Client: The target is a Threonine/Serine exporter ThrE domain-containing protein from Kyrpidia: MTGLTAAGVLASFLSTLSYAVLSGVPLRALFPAGLGGALAWTVYSIGSAAGIGPVASTFAGALSSAFLAEGLARRMRMPATLFQLSGIIPLVPGTTAFATMRDFVTGDYQRGLADGTMTGFLAGAIAAGLVFAGTAVRGLGRRARDRQAH

The starting minibinder is: DDEELDEMEDEFLARAVRVDIELGRAKALAAIEAGVERLAEGEEDEEEVEKEAILKVGYYIFSHLFIIFIILVVAVDRRRWRRRRRRRRRR

Modelled complex:
């Protein structure tokens, strides 16, 4: 439940804003980008509370934020990747990455490998969520053009 | 229009990679500098200070490589989509 606190949602919003500013996202798109980050974190937190596991929760968060990003991209006439990459920043698994390094430094290489593998799975879940959302949206656009060609 | 969006996307992706590399390097250097300062101030546990610095440097580098991986996956996906779009337009 701590992930659904106002502080957690605000931190996610601000983290995404910071990344977007550094990456050169136009000023007019910063607030919508921050909403993407807040959405990703909220969905992740709900999934975690529901007990579906960290990989599935991360995928769901990335997927939901990516769909929002595609919608925002269409409305604002900007590339979806601006919002997609900004939106996943709160999902980056800092705790497992830190645990991986801590385990290796302290000599517990087996646990470090396990933590690193989990970090890799979380990365894959984020990537899968972004790709699925993009493919689905582009697939719908392609089907519309194909129907017009008939 | 599509060319304008593709150009914006390429510029954003290139900047995102540069920013990620620069942030990772800057954070790693700051961790090293903080460790050196603690040793210079006479922190008595030199081994613990060194282990903490190595941990932080590893963490920052690992985390930022993770973000680069995601950027690369997205970039590959976008290039595949652009090629399919160009082939359909030729028809």
């Amino acid at each position: 439940m701590t992930g659904l606190t106002a502080a957690g949602v605000l931190a996610s919003f601000l983290s995404t804003l910071s990344y977007a500013v550094l990456s050169g996202v136009p000023l007019r798109a910063l607030f919508p980008a921050g909403l993407g980050g807040a959405l990703a974190w909220t969905v992740y937190s709900i999934g975690s509370a529901a007990g579906i596991g960290p990989v599935a929760s991360t995928f769901a968060g990335a997927l939901s934020s990516a769909f929002l990003a595609e919608g925002l991209a269409r409305r604002m006439r900007m590339p979806a990747t601006l919002f997609q990459l900004s939106g996943i920043i709160p999902l980056v698994p800092g705790t497992t990455a830190f645990a991986t390094m801590r385990d290796f430094v302290t000599g517990d290489y087996q646990r470090g490998l396990a933590d690193g593998t989990m970090t890799g799975f979380l990365a894959g879940a984020i990537a899968a969520g972004l790709v699925f959302a993009g493919t689905a949206v582009r697939g719908l656009g392609r089907r519309a053009r194909d129907r017009q060609a008939h | 229009d599509d060319e304008e969006l593709d150009e914006m996307e390429d510029e954003f992706l290139a900047r995102a990679v540069r920013v990620d590399i620069e942030l990772g390097r800057a954070k790693a250097l700051a961790a090293i500098e903080a460790g050196v300062e603690r040793l210079a101030e006479g922190e008595e546990d030199e081994e613990e200070v060194e282990k903490e610095a190595i941990l932080k440097v590893g963490y920052y580098i690992f985390s930022h490589l993770f973000i680069i991986f995601i950027i690369l996956v997205v970039a590959v996906d976008r290039r595949r989509w652009r090629r399919r779009r160009r082939r359909r337009r030729r028809r």

Consultant: Every structure and change in binding here is predicted, not measured.

Client: Does predicted binding increase, decrease or stay unchanged with L55T + G58L + Y59F in the binder?

Consultant: It increases, making this mutant the reference. On the binder's second helix, L58 rests against target M101, which glycine hardly reached. T55 keeps the contacts with target F98, M101 and R102, and F59 those with G94, A97 and F98. Better coverage of the methionine may help, but the three substitutions cannot be separated.

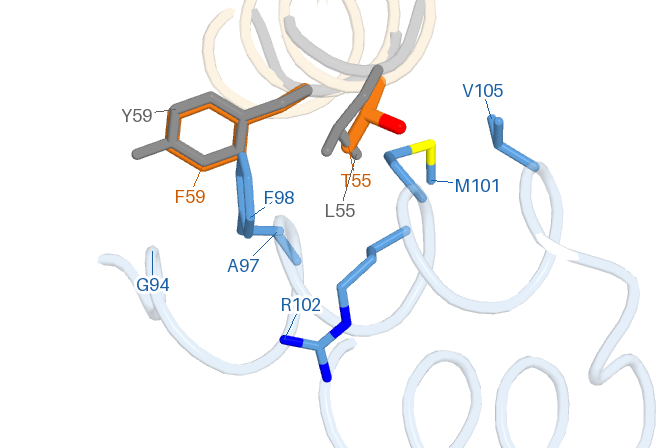
Y59F and L55T beside target G94, A97, F98, M101 and R102, with old side chains gray, new ones orange and target residues blue. Each close-up shows one of several predicted models, with close polar atoms joined by dashes; the text follows the consensus of the predictions, so the two can differ.

Client: Is F66I predicted to retain, exceed or fall short of the reference's binding?

Consultant: It exceeds it by far and is carried forward. Phenylalanine lay against target V92, P93, T119, A123 and I126, while isoleucine keeps only P93. However, binder F62, I67 and V74 gain contacts with target T100, V92 and L130, respectively. The ring probably kept the second helix from settling.

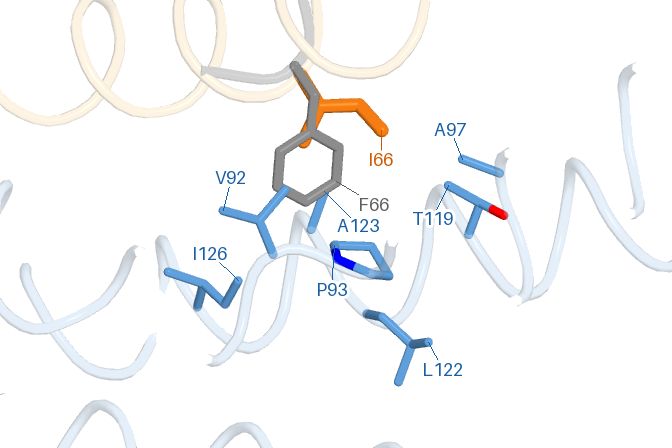
F66I among target V92, P93, T119, A123 and I126.

Client: My colleague expects F12T + R15S + L58V to bind more poorly than the reference. Do the predictions agree?

Consultant: Yes, far more poorly, with no reliable bound arrangement. On the first helix, F12 sat among target S23, V25, T81, L82 and L85, and R15 hydrogen-bonded to the target backbone at L22 and S23. All three replacements are shorter, and threonine may leave F12's pocket underfilled.

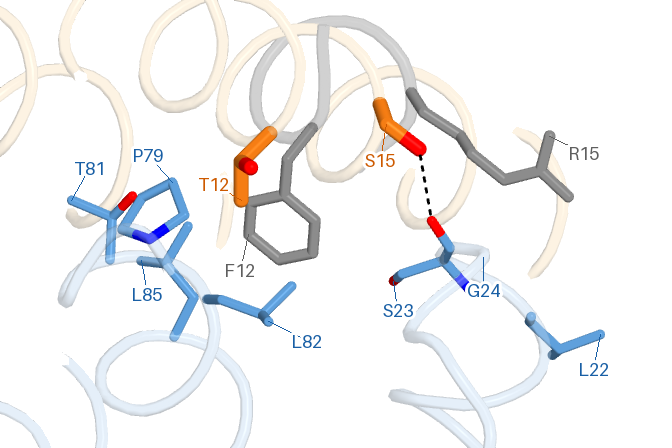
F12T and R15S near target L22, S23, T81, L82 and L85.

Client: How does S63Y + W81Y look for binding?

Consultant: Promising: predicted binding improves, and this becomes the reference. Serine only grazed the target, whereas Y63 lies against its V92 and G94. Binder Y81 leans on target R138 as tryptophan did. A ring covering the exposed surface at glycine is a plausible, though unisolated, source of the gain.

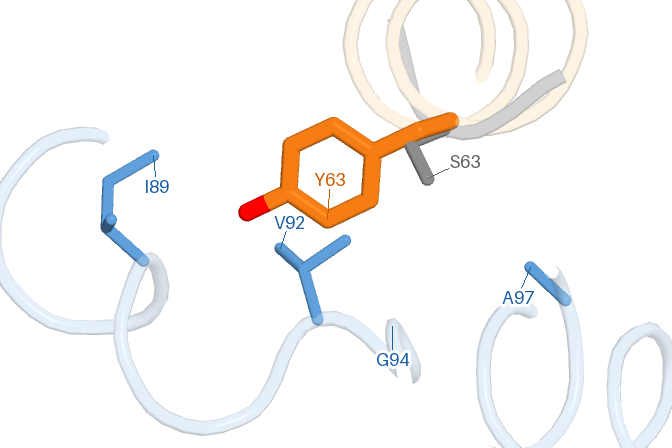
S63Y beside target V92, G94 and A97.

Client: How would you classify the effect of F12H + R87A + R89E + R91Q?

Consultant: Predicted binding increases, and all four are kept. H12 loses target V25 but keeps the ring's other contacts and hydrogen-bonds to target S23 and T81. Binder D20 gains a hydrogen bond to target Y19, though E9 and R15 each lose one. The tail positions make no lasting contact, but removing positive charge could ease repulsion from the target's arginines.

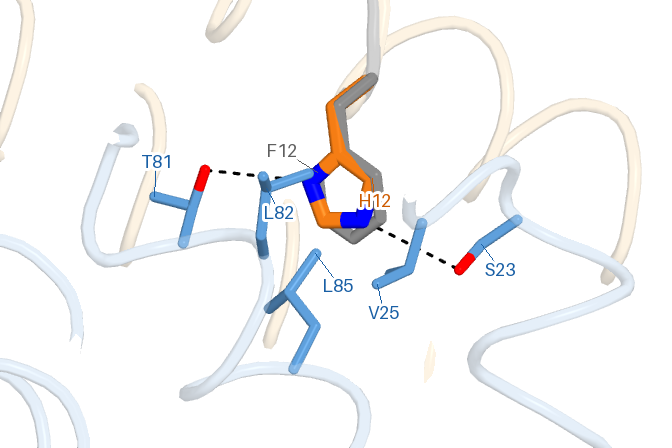
F12H among target S23, V25, T81, L82 and L85.

Client: Where does L5M + A16I + I67Y + I71D stand against the reference?

Consultant: It falls far short in the predictions, with no convincing complex. Binder L5 touched target M78 and P79, A16 had little contact, and I67 and I71 met target V92 and L85. Burying aspartate against leucine could be costly, as could crowding at 16 or 67.

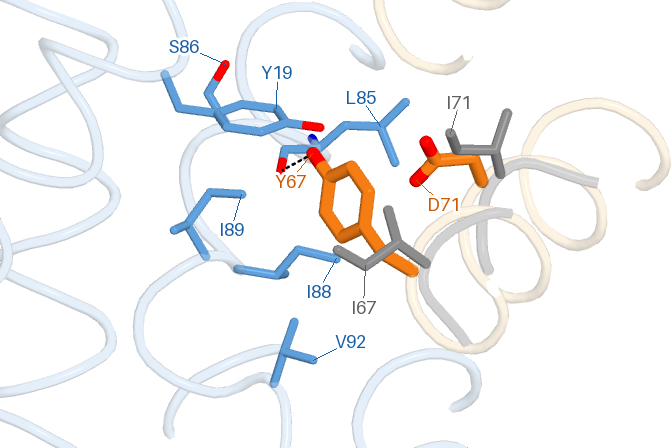
I67Y and I71D near target L85, I88, I89 and V92.

Client: Is my colleague right to expect weaker binding from K51H + Y63T + I71Q?

Consultant: Yes, it is predicted to be much weaker. H51 still meets target V105, but T63 gives up the tyrosine's hold on target V92 and G94. Q71 stays against target L85 and hydrogen-bonds to Y19. That bond apparently cannot offset the lost ring, the added polarity, or both.

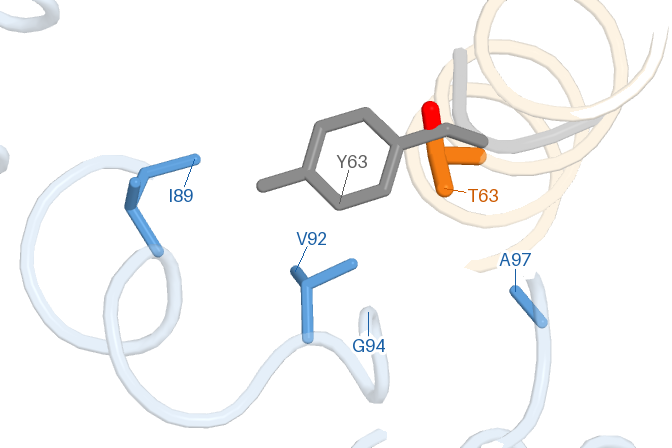
Y63T beside target V92, G94 and A97.

Client: How does K51L look?

Consultant: Unremarkable: predicted binding is about the same, so the reference stays. Both side chains touch target V105, suggesting that lysine's hydrocarbon stem already does the job.

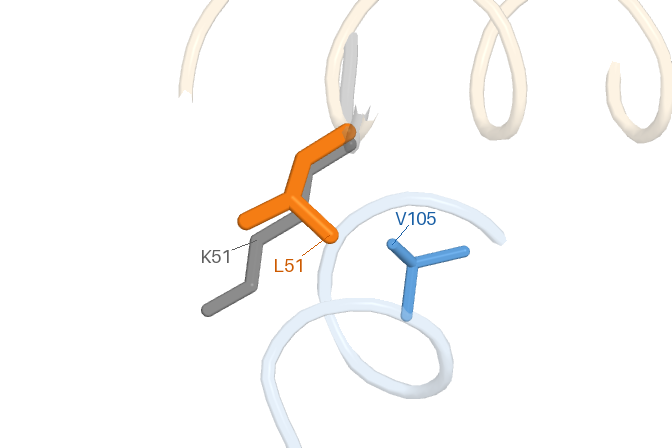
K51L beside target V105.

Client: Does I54L raise binding, lower it or leave it unchanged?

Consultant: It is essentially unchanged in the prediction, and I54 stays. Leucine rests on target V105, which isoleucine only brushed, but extra contact at this edge seems to count for little.

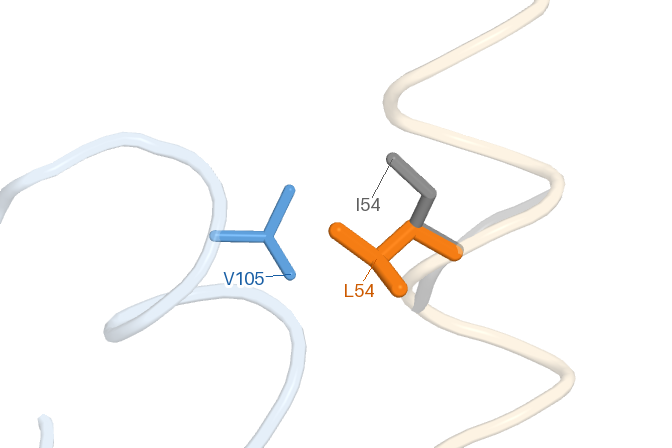
I54L beside target V105.

Client: Does M8F + K51V + I66Y match, beat or trail the reference?

Consultant: It is predicted to trail far behind. F8 adds target L82 to its contacts, and V51 keeps target V105. I66, by now barely in contact, becomes a tyrosine that presses on target V92, P93, T119 and A123 and hydrogen-bonds to the backbone of the last two. Meanwhile, binder L5 loses target M78 and P79. This fits the earlier hint that a ring at 66 impairs the overall fit, though the other substitutions may contribute.

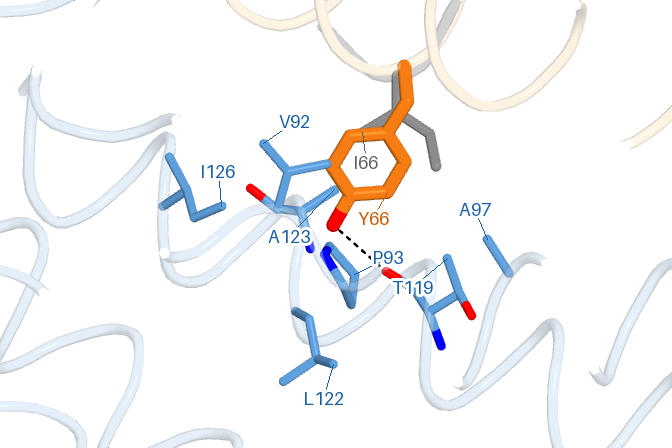
I66Y among target V92, P93, T119 and A123.

Client: My colleague suspects R15L binds more poorly. What is your opinion?

Consultant: No, predicted binding is comparable, and the reference stands. Leucine keeps target S23 but loses G24 and the hydrogen bond to the target's L22 backbone, so that bond appears dispensable.

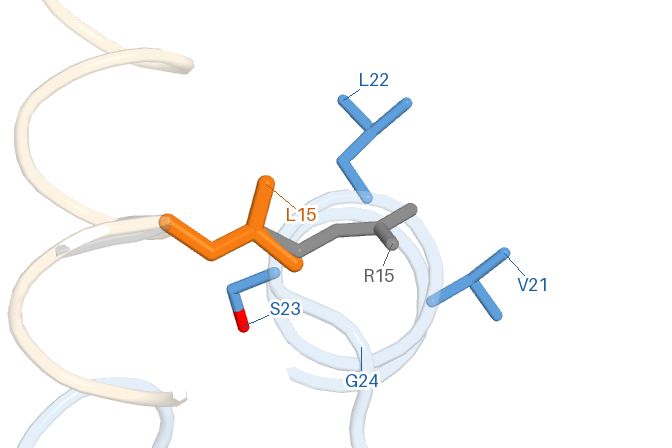
R15L beside target L22, S23 and G24.

Client: What is the outlook for E9N + A16L + F59L?

Consultant: Poor; predicted binding deteriorates. N9 adds hydrogen bonds to target A80 and T81, and L16 reaches target Y19, S23 and L85. But L59 loses target G94, and binder L5 comes away from target M78 and P79. Leucine may cover the glycine patch less well than a flat ring, or the extra bulk at 16 may shift the first helix.

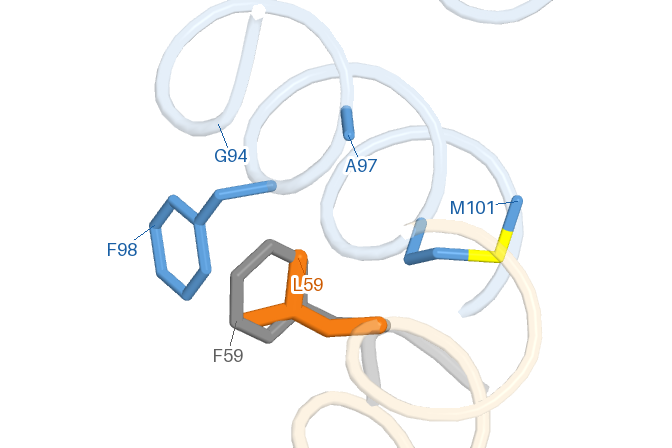
F59L beside target G94, A97 and F98.

Client: How would you classify H12F + L13F + F69W?

Consultant: Predicted binding is roughly unchanged, so none is adopted. F12 trades histidine's hydrogen bonds for contact with target V25, and F13 adds target L85. W69 covers target A123, G124 and A127, while binder V73 loses A127. Gains and losses may cancel, and either ring seems acceptable at 12.

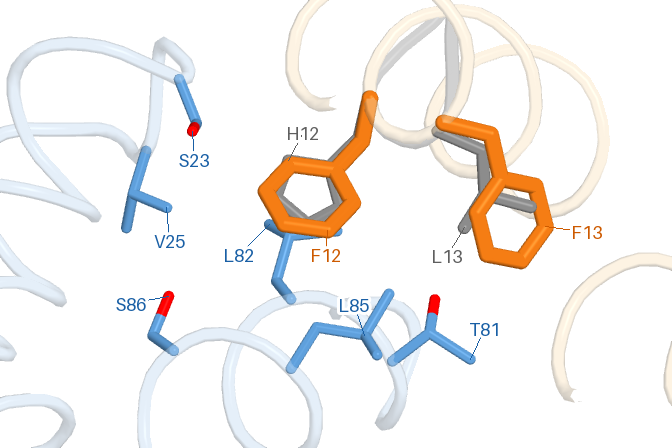
H12F and L13F near target S23, V25, T81, L82 and L85.

Client: Does E9D + F59L retain, exceed or fall short of the reference's binding?

Consultant: It falls far short, as modelled. D9 hydrogen-bonds to target T81 but no longer nestles against it, and L59 again misses target G94. That repeated loss makes leucine suspect, although position 9 changes both times too.

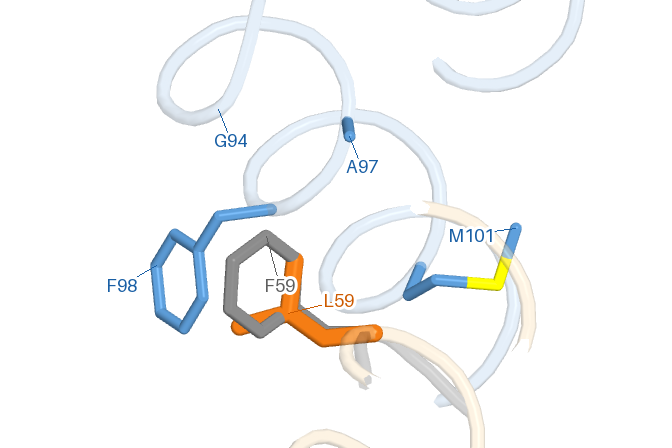
F59L near target G94, A97, F98 and M101.

Client: Is it true, as my colleague thinks, that I70L + Y81D weakens binding?

Consultant: No, predicted binding is similar, and the reference is kept. L70 holds target I126 and swaps I88 for A127, while D81 forms a salt bridge with target R138. Binder D20 loses target Y19, and V74 moves from target L130 to T81 and L85. The new charge pair brings no evident net benefit.

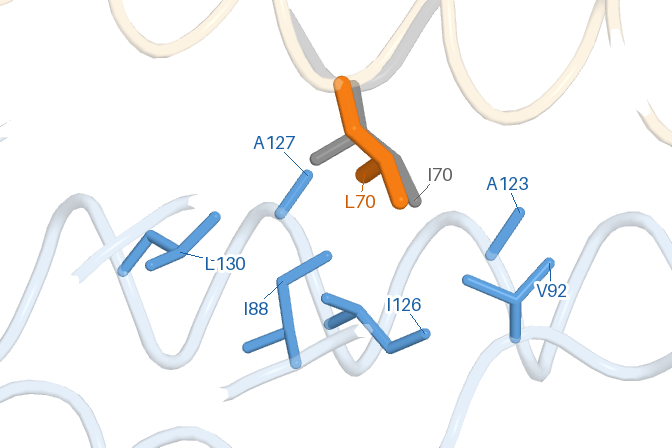
I70L among target I88, I126, A127 and L130.

Client: How does D20R look for binding?

Consultant: Unfavorable, with weaker binding predicted. Arginine still touches target Y19 but loses aspartate's hydrogen bond, and binder H12 and L13 slip from their packing on target T81. The previous mutant tolerated losing that bond, so the long, positive side chain may itself disturb the first helix.

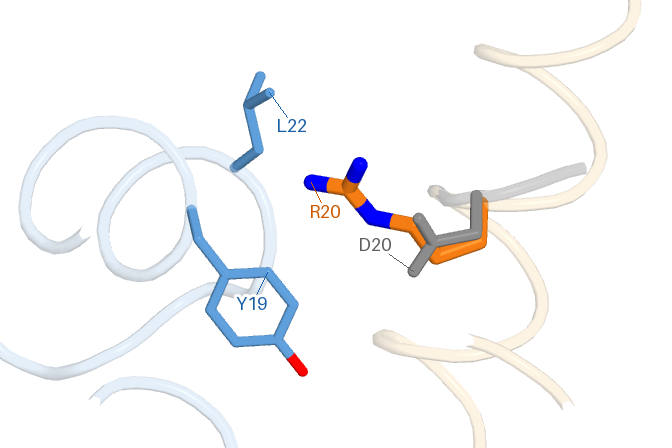
D20R beside target Y19 and L22.

Client: Is binding increased, decreased or unchanged with A16V + D20E + Y63W?

Consultant: Decreased, according to the prediction. V16 meets target S23, E20 preserves the hydrogen bond to target Y19, and W63 adds target P93 to V92 and G94. These contacts do not explain the decline, though all three side chains are larger and may fit less comfortably.

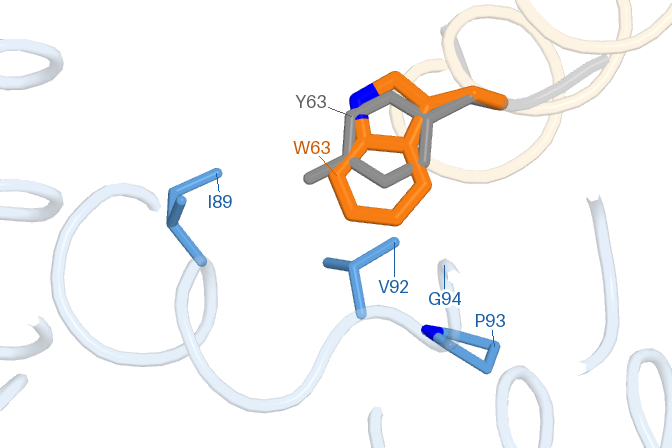
Y63W beside target V92, P93 and G94.

Client: How does E9H + L13H + F59D compare with the reference?

Consultant: Its predicted binding falls far short, and no dependable complex emerges. Binder E9 and L13 both lay against target T81, and F59 covered target G94, A97 and F98. A charge on that nonpolar patch is a likely problem, though the histidines may share the blame.

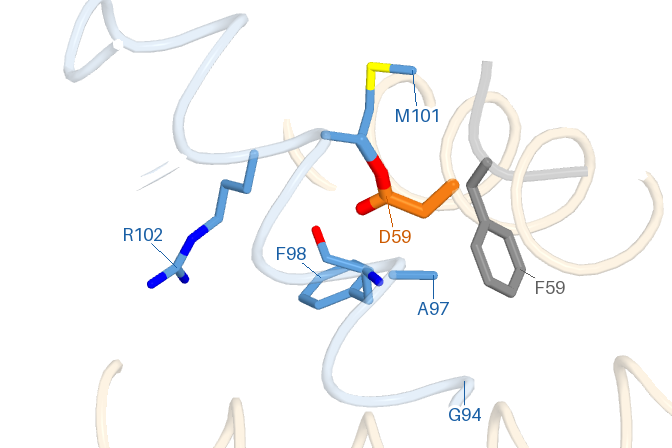
F59D near target G94, A97 and F98.

Client: Which design is best overall?

Consultant: The one carrying F12H + L55T + G58L + Y59F + S63Y + F66I + W81Y + R87A + R89E + R91Q. It is predicted to bind far better than the start, with a confidently modelled interface: DDEELDEMEDEHLARAVRVDIELGRAKALAAIEAGVERLAEGEEDEEEVEKEAITKVLFYIFYHLIIIFIILVVAVDRRRYRRRRRARERQ

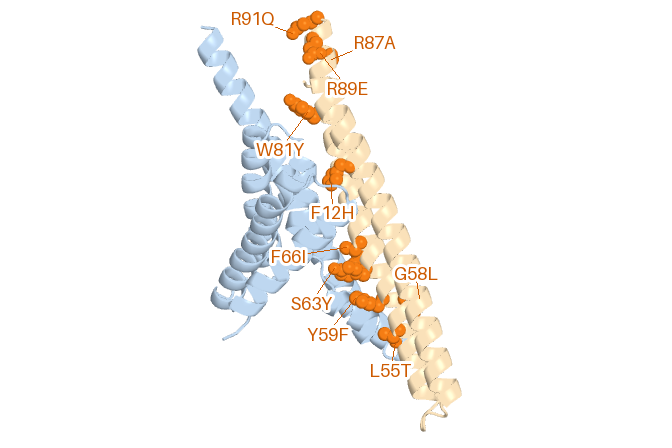
The whole final complex, with the target pale blue, the binder pale orange and side chains that differ from the start as orange spheres.

Client: What does this target want from a binder?

Consultant: The predictions favor a largely nonpolar second helix. Phenylalanines at binder 59 and 62, tyrosine at 63 and leucine at 58 cover the target from V92 to M101. Binder I67, I70, I71, V73 and V74 extend that surface over target L85, I88, V92, I126, A127 and L130, and D77 pairs with target R138. The clearest single result is that 66 prefers isoleucine to phenylalanine, despite making fewer contacts.

On the first helix, they favor histidine or phenylalanine at 12, in the pocket by target S23, T81 and L85, and aspartate at 20 facing target Y19. Binder positions 15, 51 and 54 accept leucine without benefit.

They disfavor a ring at 66 and arginine at 20. With less certainty, since the substitutions come in groups, they also argue against losing the rings at 12, 59 or 63, enlarging A16, replacing E9, or making 71 polar.